Target, a DUF1090 domain-containing protein from Pseudomonadota: MKLAFKALLLVSLASPLYCAAQSKGCDAKRSSIEQEIAYARAHGNANRVDGLETALARLNANCTDESLKSEAQRKVAAAQKKLDERQHDLQKAKSEGKSAKKIAERQHKVDEAHADLERAQTEANE

Starting binder, a nanobody numbered sequentially rather than by an antibody scheme: QVQLVESGGGLAKPGGSLRLSCVATGTLSGLSSMGWYRQAPGKDRELVAEIYDSGVTLYADSVKGRFTISRDDAKNAVYLQMSDLKSEDTAVYYCNIRRVYLNRGRRVVSDYWGQGTRVTVSS

Modelled complex:
């Protein structure tokens, strides 16, 4: 019930929200290809239907929610490692008495790595 | 082996309604689409409606707004709700299940067909 109310509000409102909701998971990828197949069939484009059916069959053979979850988890781990490295570089620059410009440069890289980690964590929870 | 059993055809008056049902027996595994085709006397078989695993639908222009396709995967069933029937809808209606998979990297399509159910629309 809660998910239905939340999904109804988001799905019923706008195409941009619908597009954003479609970006994840094997089921979303499958639905996207099926929509393209239906469109191609409606317009008599047999060659495009054949290509899309091949892509769908490849997706079904290779895509599992576990394989996507494992990839997402590896991306989170890589982003965390990069953040740790940037934080170490910043602390080293401070301890070595580097210029304010160099410290600010290192801080910017920390901020970027932190944003990348948050993005990876968001994708992994989808 | 998949076998399809259709029901729900019959005689209707213009403006009337019928509901076609198709239940698949046997093992359905992997991805499939389900659909209804029809063939009027002296004409080629034509697509009426199709529904994919994700719920995506496709309708022939001649039935849009009058017919609704649905599926129940727990029962291995596909349905066609036909409303506002016209004499042009008179035909034998065939259930179809389509599976698409790869064999040695090439696309393979397996189509399963029912025996057909007759729909007659006449005054």
């Amino acid at each position: 019930m809660k998910l239905a109310f939340k999904a109804l509000l988001l799905v019923s409102l706008a195409s941009p929200l619908y597009c954003a909701a479609q970006s994840k998971g094997c089921d979303a990828k499958r639905s996207s290809i099926e929509q393209e197949i239906a469109y191609a069939r409606a317009h008599g484009n047999a060659n495009r239907v054949d290509g899309l059916e091949t892509a769908l069959a490849r997706l079904n053979a290779n895509c599992t929610d576990e394989s996507l979850k494992s990839e997402a988890q590896r991306k989170v781990a890589a982003a965390q490692k990069k953040l740790d490295e940037r934080q170490h570089d910043l602390q080293k620059a401070k301890s070595e008495g580097k210029s304010a410009k160099k410290i600010a440069e290192r801080q910017h890289k920390v901020d970027e790595a932190h944003a990348d980690l948050e993005r990876a964590q968001t994708e992994a929870n989808e | 082996q998949v076998q399809l059993v259709e029901s729900g055809g019959g005689l209707a008056k213009p403006g009337g309604s019928l509901r076609l049902s198709c239940v698949a027996t046997g093992t359905l595994s992997g991805l499939s689409s389900m659909g209804w085709y029809r063939q009027a006397p002296g004409k080629d078989r034509e697509l009426v409606a199709e529904i994919y695993d994700s719920g995506v639908t496709l309708y022939a222009d001649s039935v849009k707004g009058r017919f609704t396709i649905s599926r129940d995967d727990a029962k291995n069933a596909v349905y066609l709700q036909m409303s506002d029937l016209k004499s042009e809808d008179t035909a034998v209606y065939y259930c179809n299940i389509r599976r698409v998979y790869l064999n040695r990297g090439r696309r393979v399509v397996s189509d399963y067909w029912g025996q057909g159910t007759r729909v007659t629309v006449s005054s």

The site is helical and rich in charges. The binder's CDR2 lies against target E34, Q35, I37 and R41, and framework residue Y37 also hydrogen-bonds to R41. CDR3 covers another stretch, where the target's acidic D50 and E53 lead on to T54, A57 and R58. All structures and effects here come from computation, not experiment.

## Variant 1: D53K and S54T

With D53K and S54T in CDR2, computed binding goes up relative to the start. Binder D53 holds a negative charge near target E34, whereas K53 removes that pairing and makes a backbone hydrogen bond to E34. Binder T54 keeps the serine's hydrogen bonds to E34 and, with its extra methyl group, extends the packing from target S31 to R30 and E34. Either swap could explain the gain, and both are carried forward.

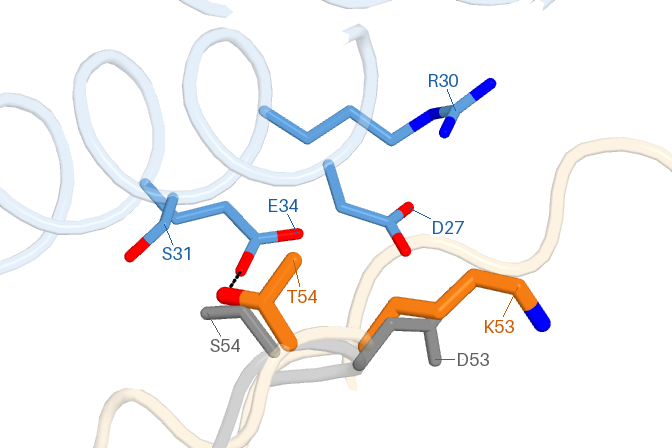
S54T and D53K beside target R30, S31 and E34, with old side chains in gray, new ones in orange and target residues in blue. Each close-up shows one of several predicted models, with close polar atoms joined by dashes; some don't hold up in repeat predictions, and the text doesn't count them.

## Variant 2: Y101M and R107N

The CDR3 pair Y101M and R107N underperforms the best design so far in silico and is dropped. Binder Y101 only grazes target A57, but R107 lies along target D50, E53 and T54, with a salt bridge to E53. A short, neutral asparagine cannot replace that bridge. This is the likelier cause, although the variant cannot be placed reliably on the target.

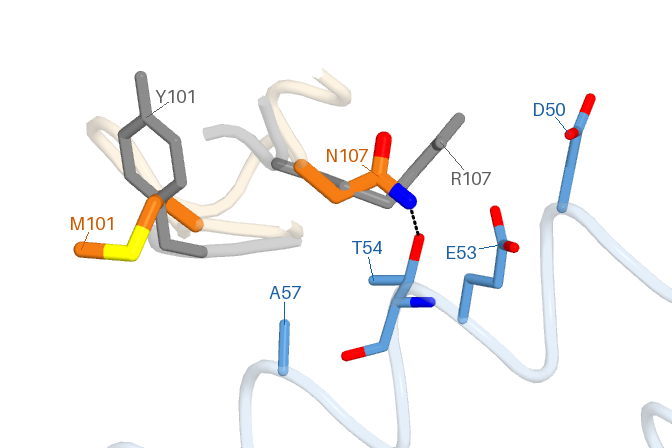
R107N and Y101M with target D50, E53, T54 and A57.

## Variant 3: Y52K and T54R

Combining Y52K and T54R in CDR2 is predicted to be severely damaging. The ring of binder Y52 rests against target E34 and I37, while binder T54 fits beside R30, S31 and E34. No dependable pose emerges for the variant. Long, flexible cations may fit this surface poorly despite the nearby acid, and neither is kept.

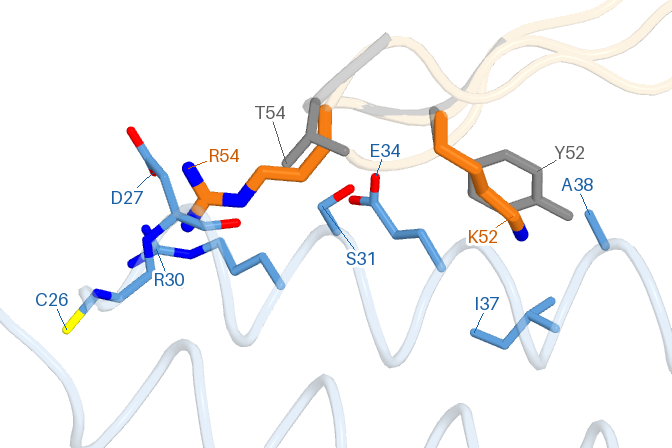
T54R and Y52K laid onto the earlier design's pose, near target R30, S31, E34 and I37.

## Variant 4: L58N and L102V

For L58N in CDR2 with L102V in CDR3, the predicted effect is negative. Binder L58 lightly brushes target A38, R41 and A42, and L102 sits against A57 and R58. The new contacts are uncertain, but a polar asparagine and a shorter valine could each give up nonpolar contact. Both leucines stay.

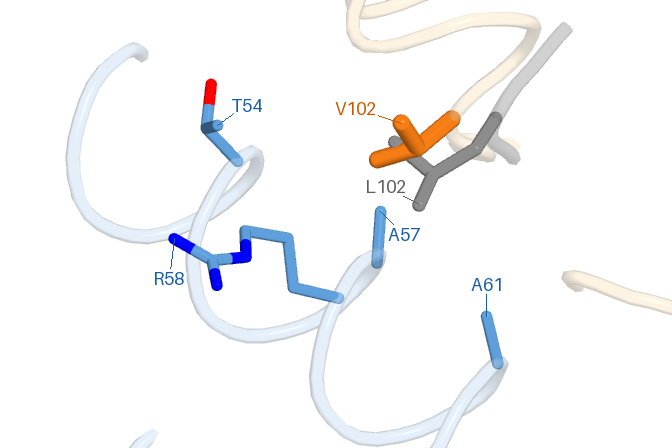
L102V with target T54, A57, R58 and A61.

## Variant 5: L102Q

The variant carrying L102Q alone is expected to be a weaker binder and is set aside. Where the leucine meets target A57 and R58, glutamine finds no lasting partner, and the binder adopts a different pose. An alanine methyl and the hydrocarbon stem of an arginine probably suit leucine better than a polar amide.

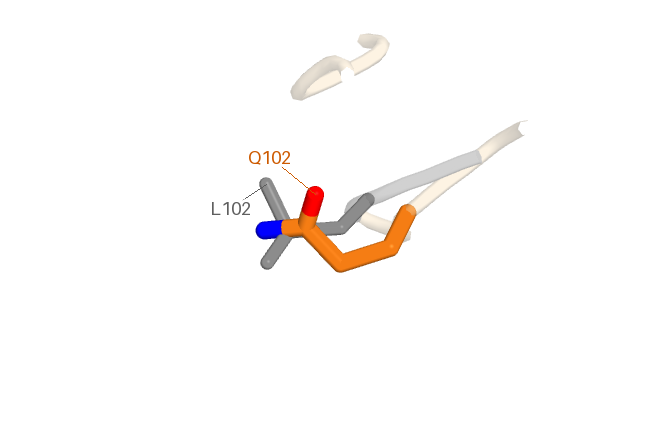
L102Q with the old binder laid onto the new pose and no target residue close enough to draw.

## Variant 6: V56Q

Computed binding goes down sharply with V56Q in CDR2. Binder V56 nestles against target E34 and Q35, polar residues whose side chains still offer carbon atoms for packing. The model cannot settle on a placement for the variant, but the loss suggests that a compact nonpolar group fits here. Valine is retained.

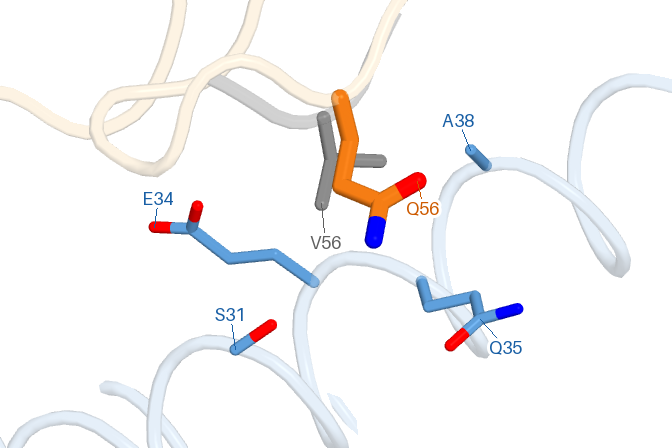
V56Q among target S31, E34, Q35 and A38.

## Variant 7: R98E and Y101D

Together, R98E and Y101D in CDR3 have a strongly negative predicted effect and are discarded. Binder R98 sits near the like charge of target R41 but also forms a salt bridge with target E53. Reversing its charge might suit R41, yet it would set an acid against E53, and D101 adds another near the same acidic stretch. Without a reliable pose, this repulsion remains an inference.

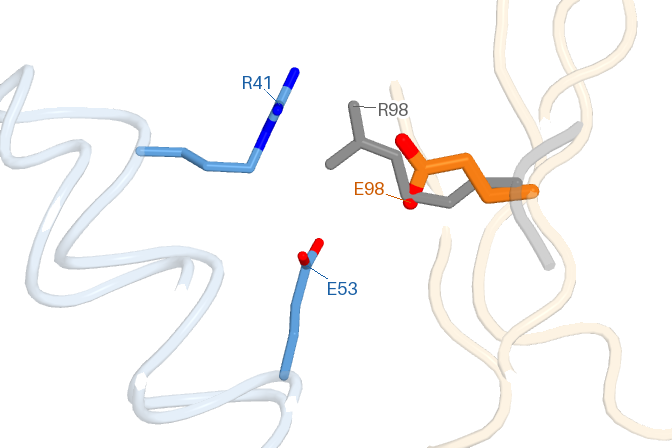
R98E laid onto the earlier design's pose, with target R41 and E53.

## Variant 8: E50T and Y52D

With E50T and Y52D in CDR2, the design underperforms by a wide margin in silico. Binder E50 forms a salt bridge with target R41, which threonine cannot do. Aspartate at binder position 52 would replace a ring lying on target E34 and I37 with a charge that repels E34. The new arrangement is unresolved, so either swap may be responsible, and neither is kept.

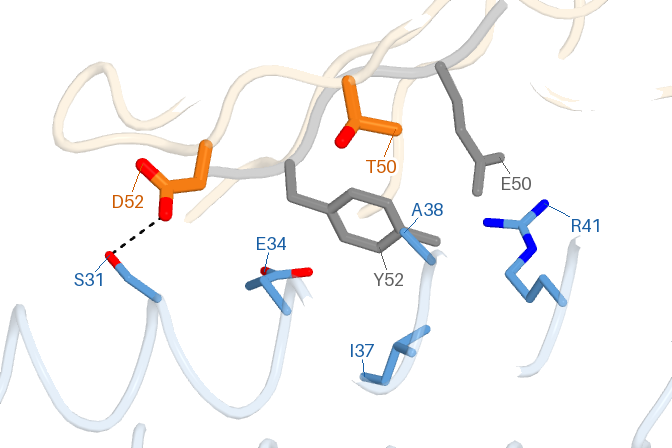
Y52D and E50T with target E34, I37, A38 and R41.

## Variant 9: K53H and L102T

Pairing K53H in CDR2 with L102T in CDR3 is expected to give a much weaker binder, so the best design so far stands. The swaps put at risk the backbone hydrogen bond from binder K53 to target E34 and the fit of L102 against target A57 and R58. A loss with small, polar threonine agrees with the other swaps at 102, but the pose is uncertain and histidine may contribute too.

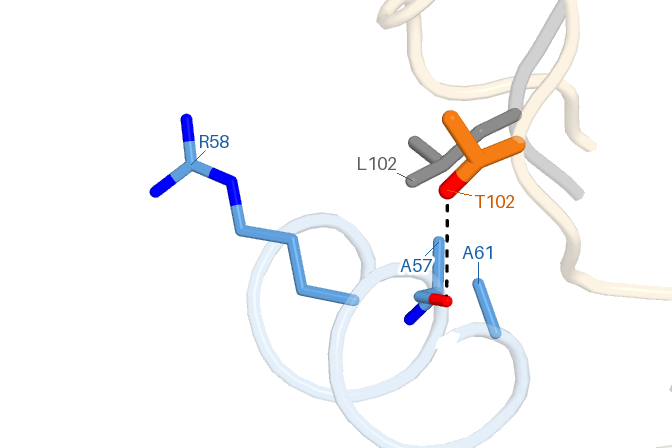
L102T beside target A57, R58 and A61.

## Variant 10: V109A

V109A in CDR3 is predicted to be advantageous and joins the best design so far. Valine and alanine both make only glancing contact with target E53, so the local contacts do not explain the gain. Elsewhere, binder R98 is no longer close to target R41, and R107 stops resting on target T54. The smaller side chain may let the loop settle with less charge repulsion.

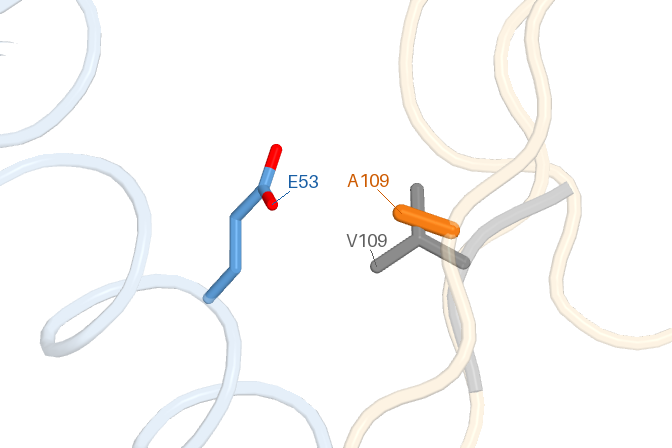
V109A with target E53.

## Variant 11: E50Q

On its own, E50Q in CDR2 sends computed binding far down and is rejected. Glutamine has nearly the shape of glutamate but lacks the charge needed for the salt bridge to target R41, and the variant has no trustworthy pose. So conservative a swap points to the negative charge itself as what matters.

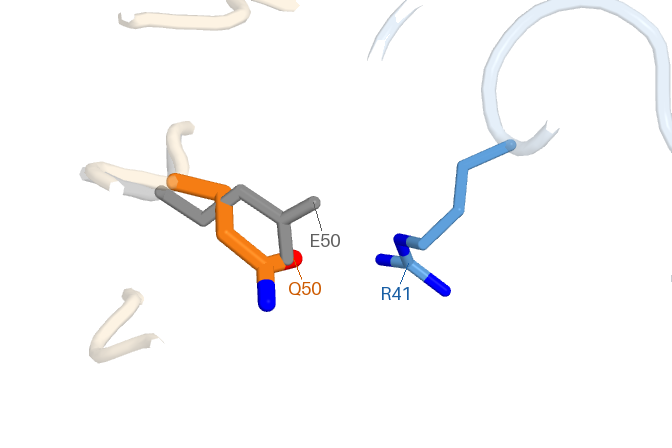
E50Q laid onto the earlier design's pose, with target R41.

## Variant 12: K53T and T54S

The predicted effect of K53T with T54S in CDR2 is negative. Binder T53 still hydrogen-bonds to target E34, as does S54, but the serine packs only against S31, losing the threonine's fit against R30 and E34. The missing methyl group, the missing positive charge or both may account for the drop. The binder keeps K53 and T54.

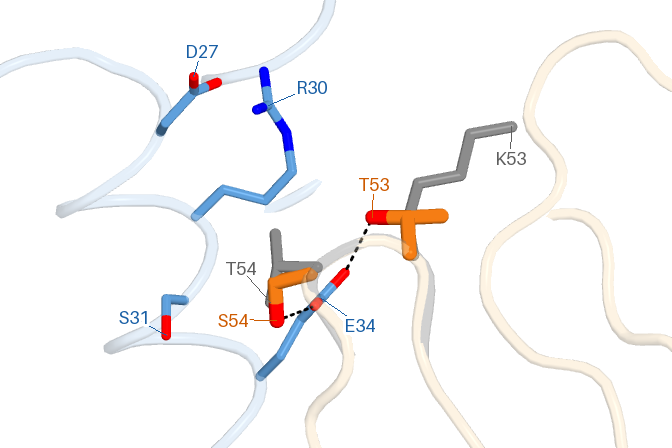
T54S and K53T near target D27, R30, S31 and E34.

## Variant 13: E50D and R107K

E50D in CDR2 with R107K in CDR3 outperforms the best design so far in silico. Both swaps preserve charge. The shorter binder D50 still bridges to target R41, while K107 keeps the salt bridges to target D50 and E53 and trades packing against target D50 for T54. Target R41 also gains a hydrogen bond from binder Y52 and closer contact with L58, suggesting a snugger fit around it. The credit cannot be divided, and both swaps are carried forward.

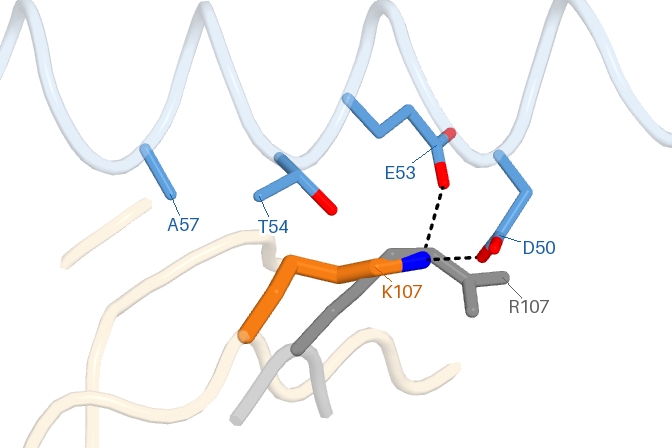
R107K with target D50, E53, T54 and A57.

## Variant 14: L58F

L58F in CDR2 is predicted to be damaging and is not adopted. Leucine leans on target R41, whereas phenylalanine meets A42 instead. Binder Y52 picks up contact with target A38, apparently too little to compensate. The bulkier ring may fit less well around the arginine.

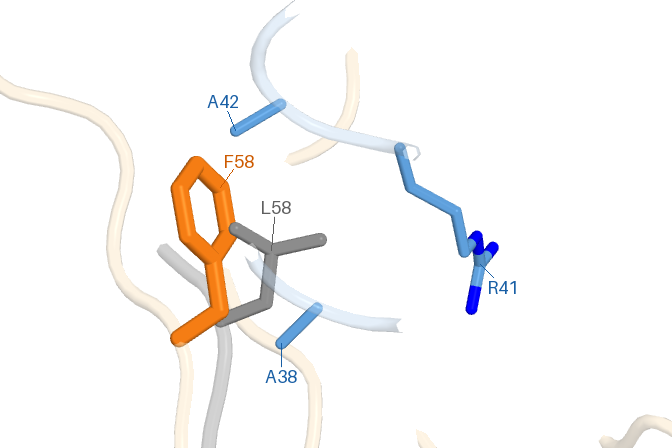
L58F beside target A38, R41 and A42.

## Variant 15: V56A and L58F

A variant with both V56A and L58F in CDR2 is expected to be a far weaker binder and is dropped. Binder F58 again contacts target A42 in place of R41, and A56 reaches Q35 but no longer E34. Since L58F alone costs less, trimming the valine probably adds to the loss, at least alongside F58.

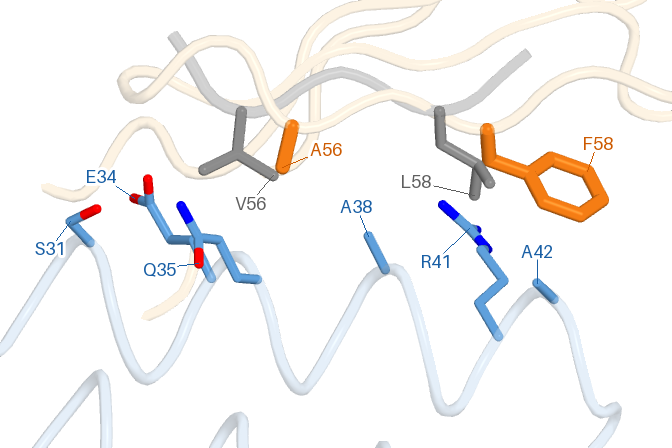
V56A and L58F with target E34, Q35, R41 and A42.

## The resulting design

Variant 13 is the best overall, carrying E50D, D53K, S54T, R107K and V109A. It far outperforms the start in silico, and its interface is predicted with moderate confidence.

Final sequence: QVQLVESGGGLAKPGGSLRLSCVATGTLSGLSSMGWYRQAPGKDRELVADIYKTGVTLYADSVKGRFTISRDDAKNAVYLQMSDLKSEDTAVYYCNIRRVYLNRGRKVASDYWGQGTRVTVSS

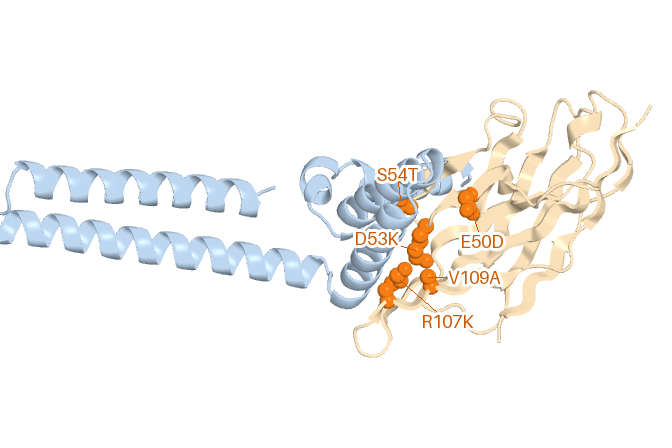
The final complex, with the target in pale blue, the binder in pale orange and side chains that differ from the start as orange spheres.

The predictions favor a binder that matches the target's charges locally. Target R41 calls for an acid at binder position 50, supported by hydrogen bonds from Y37 and Y52 and packing from L58. The target's acidic D50 and E53 patch calls for cations at binder positions 98 and 107.

Around these salt bridges, the favored binder residues are tyrosine at 52, threonine at 54 and valine at 56, all against target E34, with V100 against E53 and leucine at 102 against A57 and R58. Alanine is preferred to valine at binder position 109.

The predictions argue against neutralizing binder position 50, placing acids near target E34 or E53, putting phenylalanine at 58, and using polar or shorter side chains at 56 and 102.